# Designing a minibinder for 4-carboxymuconolactone decarboxylase

The target is 4-carboxymuconolactone decarboxylase from Actinomadura madurae. Its binding site is mostly helical, with flanking loops.

Target sequence: MSARFTGQSPEEMSPEQRTLYDFFASGRRADSSAPFSLVDGAGRLQGPPAVWVLHPPLGNALEKLGAAIRYHLTLPARAREMVILMVGHHHRAPFELFAHTKAGIAAGLSPADLDALAAGRPPELTTTEERRAYEVARQLLDTGKLDEGTYADAVAGLTVERLFEVVTLVGYYTMVAVQLGAFELLPPEETGR

Starting binder, 63 residues: MTEEEANRRFDAFFEDLKKYVNYDYKDYDYDEDFSFDELIEKYFGSREEYEEYYELWYRNFPI

The predicted pose of the binder on its target:
């Protein structure tokens, strides 16, 4: 399948774009342990980084926010990946789903849990945090708001700080899903790259 | 515990996992006799060590 946007070659990049490109293409982010290679066989970035480099100031800000999400949340990993996959399925974002299915499995989501999420149903919810995170994410995706009961339950079951983490996860991955959709950024397996 | 070691352990874990689970988001398939907990213990030693390795591995997740 031909992609709408295949990314810039490094030779096409401005110095500022190239600095951000080198950041994404270097180190262990290009490592075999990642769920996919960030750089394809032609040296082009894949996934969200492919469009973030188009605007270095905005791309740098997005990278810093993504890093904060990856490094500094206190929400347990299984709950984080559940919420991310809920966003990915809601927006039908193949690249987001491709990347986070592997992370979800690594975080303890079973194939039955993944099937449930794909069907718009809850996975096995084994902790208070998971139950509250699920309901918060579901309401945010459905309506963009939390009703009084869900908010109160979330504060009691997560704390207001972890509720903020869930809300931020939903918002960030929604923005990423919109970027992926607008540029039709597909998983490497679907592009042949 | 290092990021390099986390990467090596997850590479081995996922390579072995492929024998039992198709984790392509479009076509999940799963051997019902497969034990996720046994594989975690095999490649990480304990649930606690697994969680520490997971956080190190996740830091370089691209999105």
């Amino acid at each position: 399948m031909s992609a709408r946007f295949t990314g810039q070659s490094p030779e096409e990049m401005s110095p500022e774009q190239r600095t951000l490109y080198d950041f994404f293409a270097s180190g262990r982010r290009a490592d075999s342990s990642a769920p996919f290679s960030l750089v394809d066989g032609a040296g082009r970035l894949q996934g969200p980084p492919a469009v973030w480099v188009l605007h270095p100031p905005l791309g740098n800000a997005l990278e810093k926010l993504g890093a904060a999400i990856r490094y500094h949340l206190t929400l347990p990993a299984r709950a984080r990946e559940m919420v991310i996959l809920m966003v990915g399925h809601h927006h039908r974002a193949p690249f987001e789903l491709f990347a986070h299915t592997k992370a979800g499995i690594a975080a303890g989501l079973s194939p039955a849990d993944l099937d449930a999420l794909a069907a718009g149903r809850p996975p096995e919810l084994t902790t208070t945090e998971e139950r509250r995170a699920y309901e918060v994410a579901r309401q945010l995706l459905d309506t963009g708001k939390l009703d009084e009961g869900t908010y109160a339950d979330a504060v009691a079951g997560l704390t207001v700080e972890r509720l903020f983490e869930v809300v931020t996860l939903v918002g960030y991955y929604t923005m990423v899903a919109v970027q992926l959709g607008a540029f039709e950024l597909l998983p490497p397996e679907e592009t042949g790259r | 515990m290092t990021e390099e070691e986390a990467n090596r352990r997850f590479d081995a874990f996922f390579e072995d996992l492929k024998k039992y689970v198709n984790y392509d988001y479009k076509d999940y398939d799963y051997d019902e006799d497969f034990s996720f907990d046994e594989l975690i213990e095999k490649y990480f030693g304990s649930r606690e060590e697994y969680e520490e390795y997971y956080e190190l591995w996740y830091r370089n997740f691209p999105i």

All structures and binding outcomes here are computed, not measured. Each step makes one or more swaps in the binder and compares the result with the parent sequence, the best design so far.

## Step 1

Is p.Glu3Lys likely to harm binding?

Prediction: No, it is likely neutral. In the binder's first helix, Glu3 has no lasting contact, and lysine only grazes target Asp31. The position seems too peripheral for charge reversal to matter. The parent sequence stays.

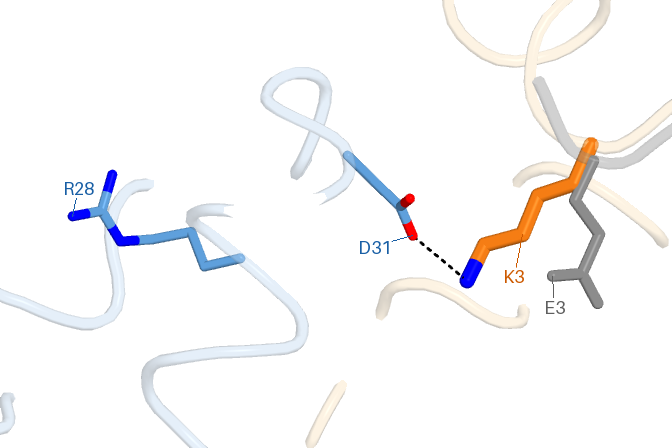
Binder p.Glu3Lys near target Arg28 and Asp31, with the old side chain gray, the new one orange and target residues blue. Here and below, any dashes link polar atoms that lie close in one sampled model; a bond that most other predictions lack is treated as absent in the text.

## Step 2

How should p.Phe14Tyr/p.Tyr25Met/p.Leu56Glu rank against the parent sequence?

Prediction: Below it, with no reliable pose. In the parent, first-helix Phe14 rests on target Lys102 and Ala106. Loop residue Tyr25 covers target Pro94, Leu97 and Phe98 and hydrogen-bonds to Glu190, a bond methionine is ill suited to replace. Binder Leu56 has no steady contact. Blame cannot be divided, and the swaps are dropped.

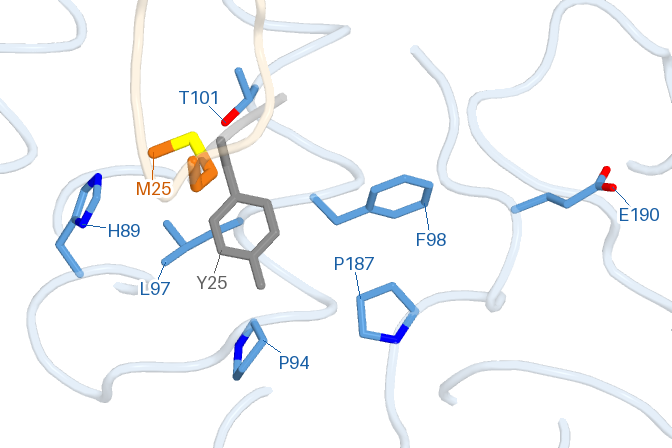
Binder p.Tyr25Met with target Pro94, Leu97, Phe98 and Glu190.

## Step 3

Would p.Asn7His/p.Tyr28Ile/p.Phe61Asn make a stronger or weaker candidate?

Prediction: Neither; it seems equivalent. Binder His7 keeps a hydrogen bond to target Ser33 and adds one to Asp31. Binder Ile28 trades target Thr101 and Asp115 for Pro111, retaining Leu114. In the binder's tail, Asn61 loses the ring's packing on target Pro35, Ala99, His100 and Ala103 but adds a backbone bond to Tyr71. Gains and losses may cancel, and the parent stays.

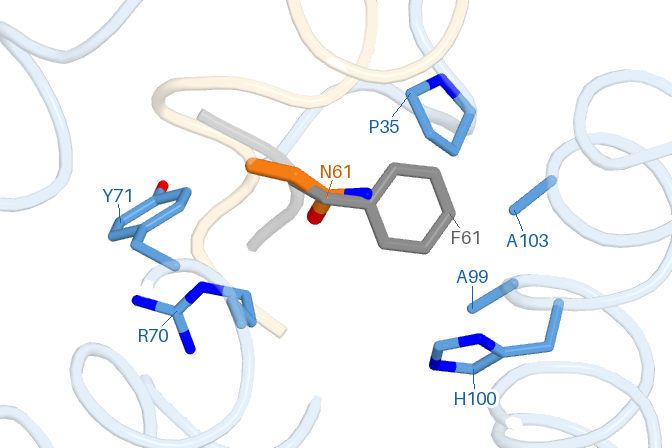
Binder p.Phe61Asn with target Pro35, Arg70, Tyr71, Ala99, His100 and Ala103.

## Step 4

With p.Asn7Glu, would the complex be more or less stable?

Prediction: More stable. First-helix Asn7 hydrogen-bonds to target Ser33, whereas glutamate merely brushes Arg28, Asp31, Ser32 and Ser33. A backbone bond to target Arg70 also passes from binder Phe61 to Arg59. These contacts do not explain the gain. The variant becomes the parent sequence.

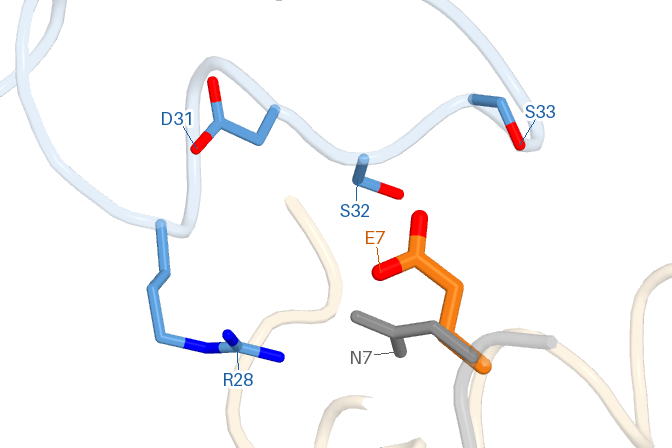
Binder p.Asn7Glu with target Arg28, Asp31, Ser32 and Ser33.

## Step 5

Does p.Phe14Leu/p.Tyr54Phe/p.Pro62Leu make the binder bind better?

Prediction: No, it binds worse, and its placement is uncertain. The parent's Phe14 covers target Lys102, Ile105 and Ala106; its third-helix Tyr54 covers Ala77, Ala106 and Ala107; and its Pro62 fits against Pro35, Phe36 and Leu38. Losing a ring, a hydroxyl or proline's rigidity could each matter. No swap is kept.

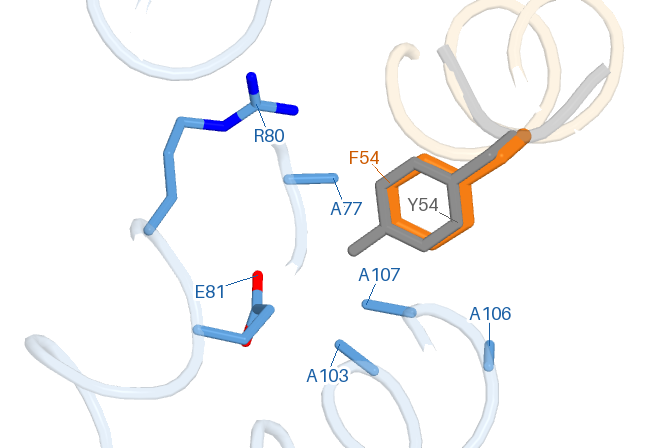
Binder p.Tyr54Phe with target Ala77, Glu81, Ala106 and Ala107.

## Step 6

In your view, does p.Tyr54His help the binder stick?

Prediction: No, it makes binding worse. Histidine still meets target Ala106 and Ala107 but loses Ala77. A smaller, more polar ring probably covers this alanine patch less well. Binder Tyr54 stays.

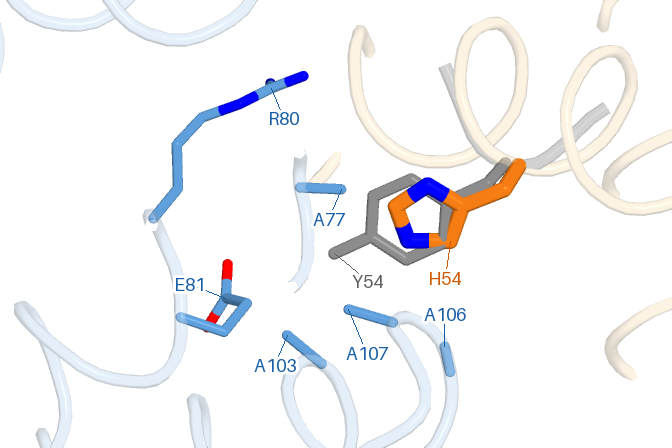
Binder p.Tyr54His with target Ala77, Ala106 and Ala107.

## Step 7

Is p.Glu7Gln/p.Tyr28Arg/p.Phe36Ser likely to harm binding?

Prediction: No, it is likely beneficial. Binder Gln7 packs against target Ser32 and hydrogen-bonds to Ser33. Binder Arg28 gives up tyrosine's contact with target Thr101 but forms a salt bridge with Asp115 and a bond to the Leu114 backbone. In the binder's second helix, Ser36 makes no steady contact, though phenylalanine only skimmed target Ile105. The new polar contacts may explain the gain, and all three swaps carry forward.

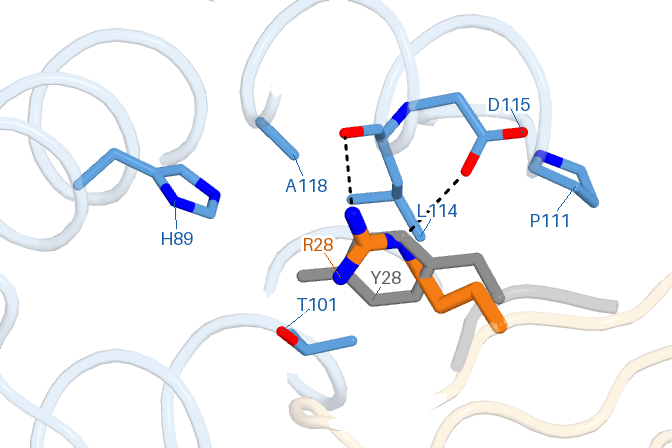
Binder p.Tyr28Arg with target Thr101, Leu114 and Asp115.

## Step 8

Where should p.Asn60Gln rank against the parent sequence?

Prediction: Below it. Ending the binder's third helix, Asn60 lies against target Arg28 and Arg29; glutamine only grazes Arg28. Binder Pro62 also loses its backbone bond to target Arg29. The extra methylene seems to fit poorly, so Asn60 stays.

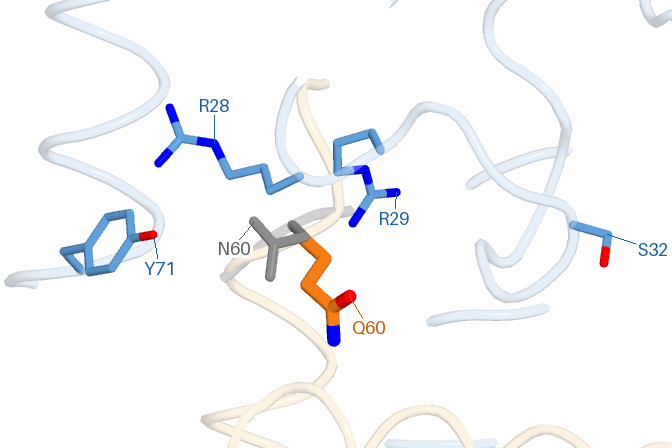
Binder p.Asn60Gln with target Arg28 and Arg29.

## Step 9

Would p.Ile63Leu make a stronger or weaker candidate?

Prediction: Weaker, it seems. The binder's last residue keeps its backbone bonds to target His100 and Tyr173, and still touches Pro48. However, leucine trades target Phe36 and Val176 for Ala99 and His100. Both side chains are hydrophobic and equal in size, so branching probably matters. Ile63 stays.

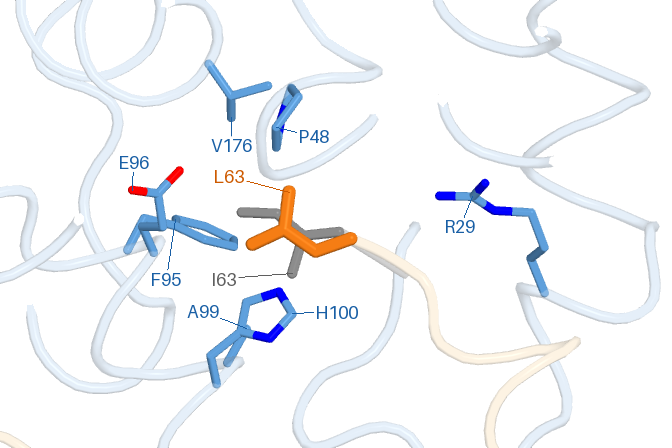
Binder p.Ile63Leu with target Pro48, Ala99, His100 and Val176.

## Step 10

With p.Phe14Leu/p.Phe61Tyr/p.Pro62Lys, would the complex be more or less stable?

Prediction: Much less stable, with no dependable pose. Besides shrinking binder Phe14, the swaps add a hydroxyl where Phe61 meets target Pro35, Ala99, His100 and Ala103, and a charge where Pro62 meets a nonpolar loop. Any could be costly, and none is kept.

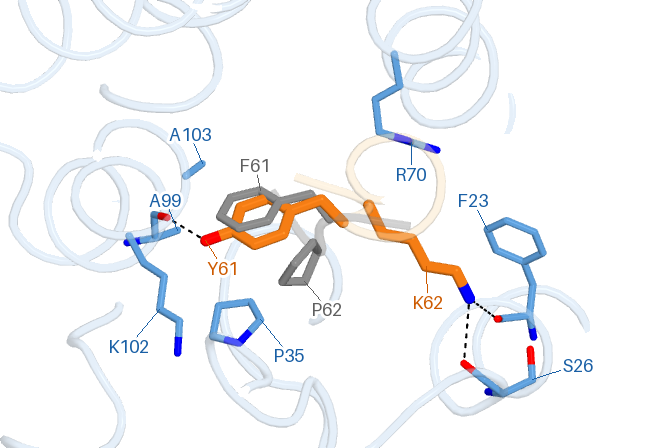
Binder p.Phe61Tyr/p.Pro62Lys with target Pro35, Arg70, Ala99 and Ala103.

## Step 11

Does p.Phe14His/p.Tyr30Trp/p.Ile63Phe improve binding?

Prediction: No, it binds far worse and cannot be placed reliably. Binder position 14 turns more polar. Tryptophan removes the hydroxyl linking binder Tyr30, beside target Pro111, to Asp115. Phenylalanine may crowd the pocket holding binder Ile63. The causes are inseparable, and the parent stays.

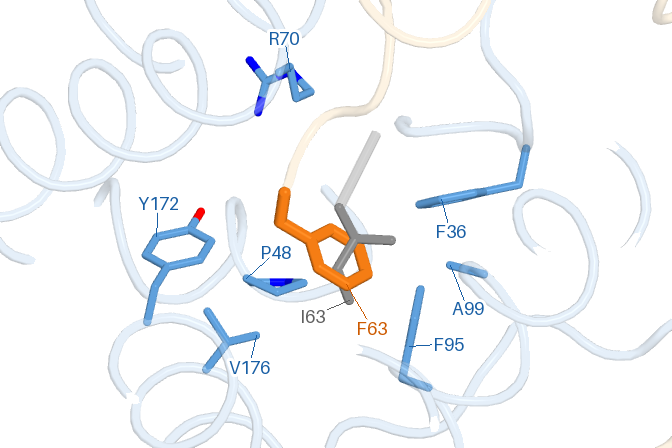
Binder p.Ile63Phe with target Phe36, Pro48, Phe95 and Val176.

## Step 12

Would you expect p.Gln7Phe/p.Tyr25His/p.Lys26Arg to stick better?

Prediction: No, binding worsens. Binder Phe7 leaves target Ser32 and Ser33 for Arg28. Binder His25 loses tyrosine's hold on target Pro94, Leu97, Phe98, Pro187 and Glu190, while Arg26 loses lysine's faint touch on Glu190. The uncovered hydrophobic patch is a plausible but unproven cause. The swaps are dropped.

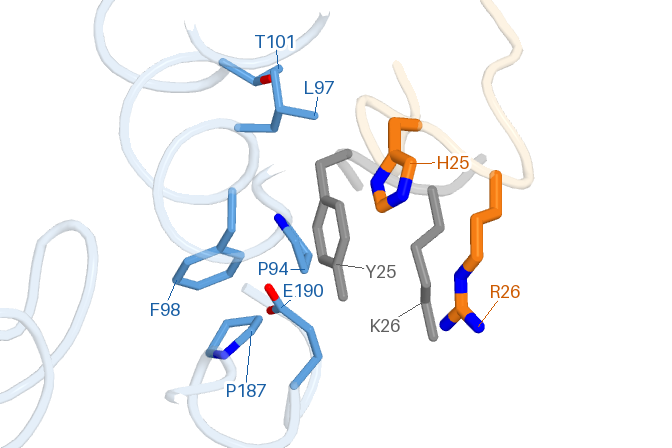
Binder p.Tyr25His/p.Lys26Arg with target Pro94, Leu97, Phe98, Pro187 and Glu190.

## Step 13

Is p.Arg28Ile/p.Ser36Phe/p.Tyr50Met likely to harm binding?

Prediction: No, it is likely to help greatly. Binder Ile28 keeps target Leu114 but forfeits the salt bridge. Third-helix Met50 keeps target Ala106 but loses tyrosine's bonds to the target backbone. The restored binder Phe36 now spreads across target Ile105 and Gly108 through Pro111. Elsewhere, binder Phe13 reaches target Ile105, and binder Lys26 pairs with target Glu190. Broader packing may outweigh the lost bonds, though no swap earns sole credit. All three carry forward.

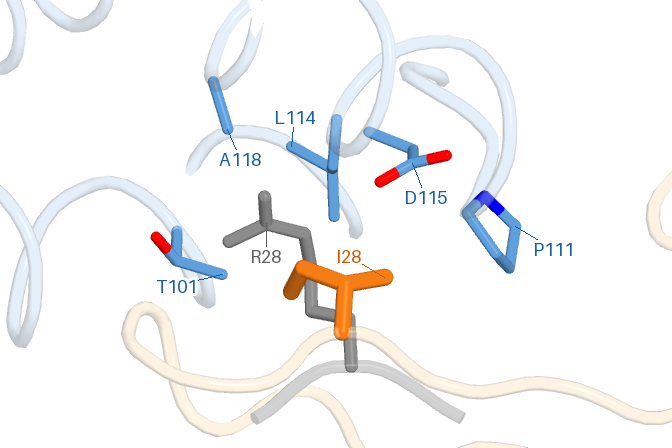
Binder p.Arg28Ile with target Pro111, Leu114 and Asp115.

## Step 14

How should p.Phe14Lys/p.Glu51Tyr/p.Phe61Trp rank against the parent sequence?

Prediction: Far below it. Binder Lys14 loses target Lys102, Ile105 and Ala106. Binder Tyr51 exchanges glutamate's bond to the target Ala77 backbone for packing on Arg78 and Ala107. Binder Trp61 loses target His100 and Ala103, and Ile63 loses its backbone bond to His100. Misplaced charge and bulk may both contribute, and the parent stays.

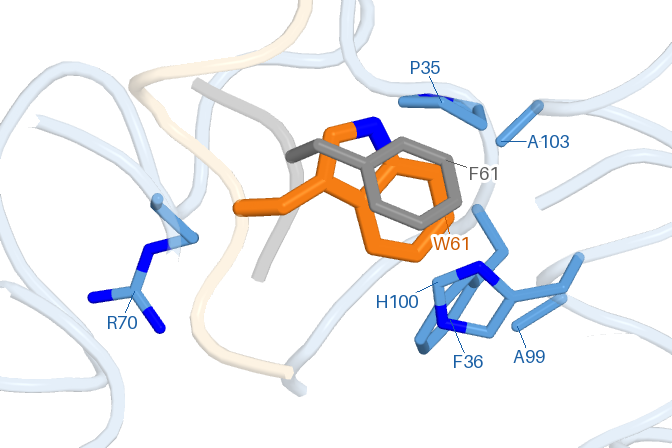
Binder p.Phe61Trp with target Pro35, Phe36, Ala99, His100 and Ala103.

## Step 15

Would p.Gln7Glu/p.Phe13His/p.Asn60His make a stronger or weaker candidate?

Prediction: Much weaker, it seems, with no trustworthy pose. In the parent, Gln7 and Asn60 meet target Ser33, while Phe13 rests on Ile105. Glutamate helped in step 4, so the histidines look more suspect, although the background differs. None is kept.

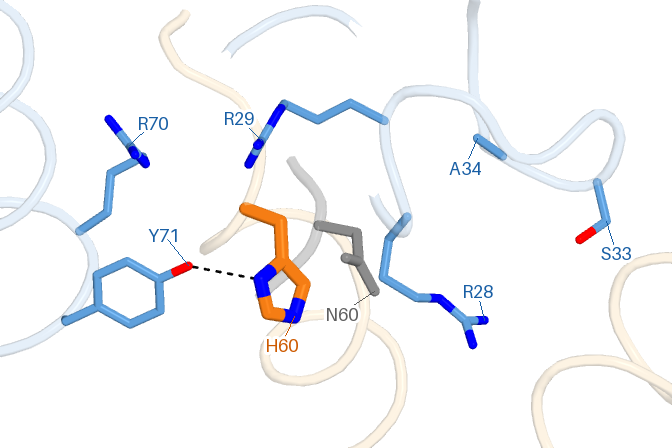
Binder p.Asn60His with target Arg28, Arg29 and Ser33.

## What this target wants

The best design comes from step 13. It carries p.Asn7Gln/p.Tyr28Ile/p.Tyr50Met, has a confidently modelled interface and is predicted to bind far better than the start.

Final sequence: MTEEEAQRRFDAFFEDLKKYVNYDYKDIDYDEDFSFDELIEKYFGSREEMEEYYELWYRNFPI

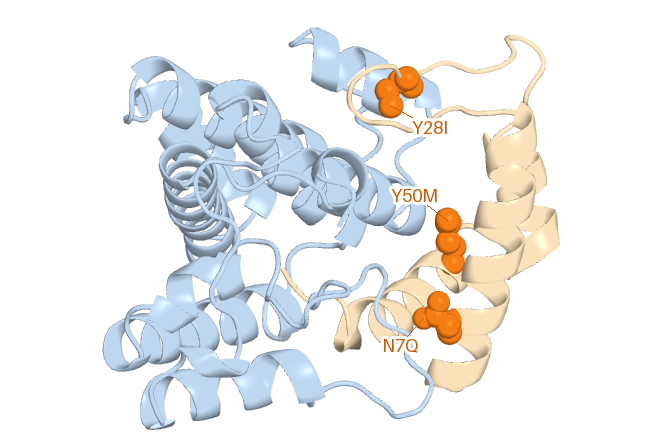
The final complex, with the target pale blue, the binder pale orange and side chains that differ from the start as orange spheres.

The predictions favor hydrophobic cover around target Ile105 and Ala106, supplied by binder Phe10, Phe13, Phe14, Leu17, Phe36, Met50, Tyr54 and Trp57. Every variant replacing Phe14 fares worse, though always alongside other swaps. In the binder's loop, they favor Tyr25 on target Pro94, Leu97 and Phe98, with Lys26 near Glu190. At its tail, they favor Phe61, Pro62 and Ile63 against target Pro35, Phe36 and their neighbors.

Binder positions 3, 7 and 28 appear more tolerant. The clearest things to avoid, judging by single-swap predictions, are histidine for Tyr54, a longer amide for Asn60 and leucine for Ile63. More tentatively, the predictions discourage polar or bulkier replacements at the packed hydrophobic positions.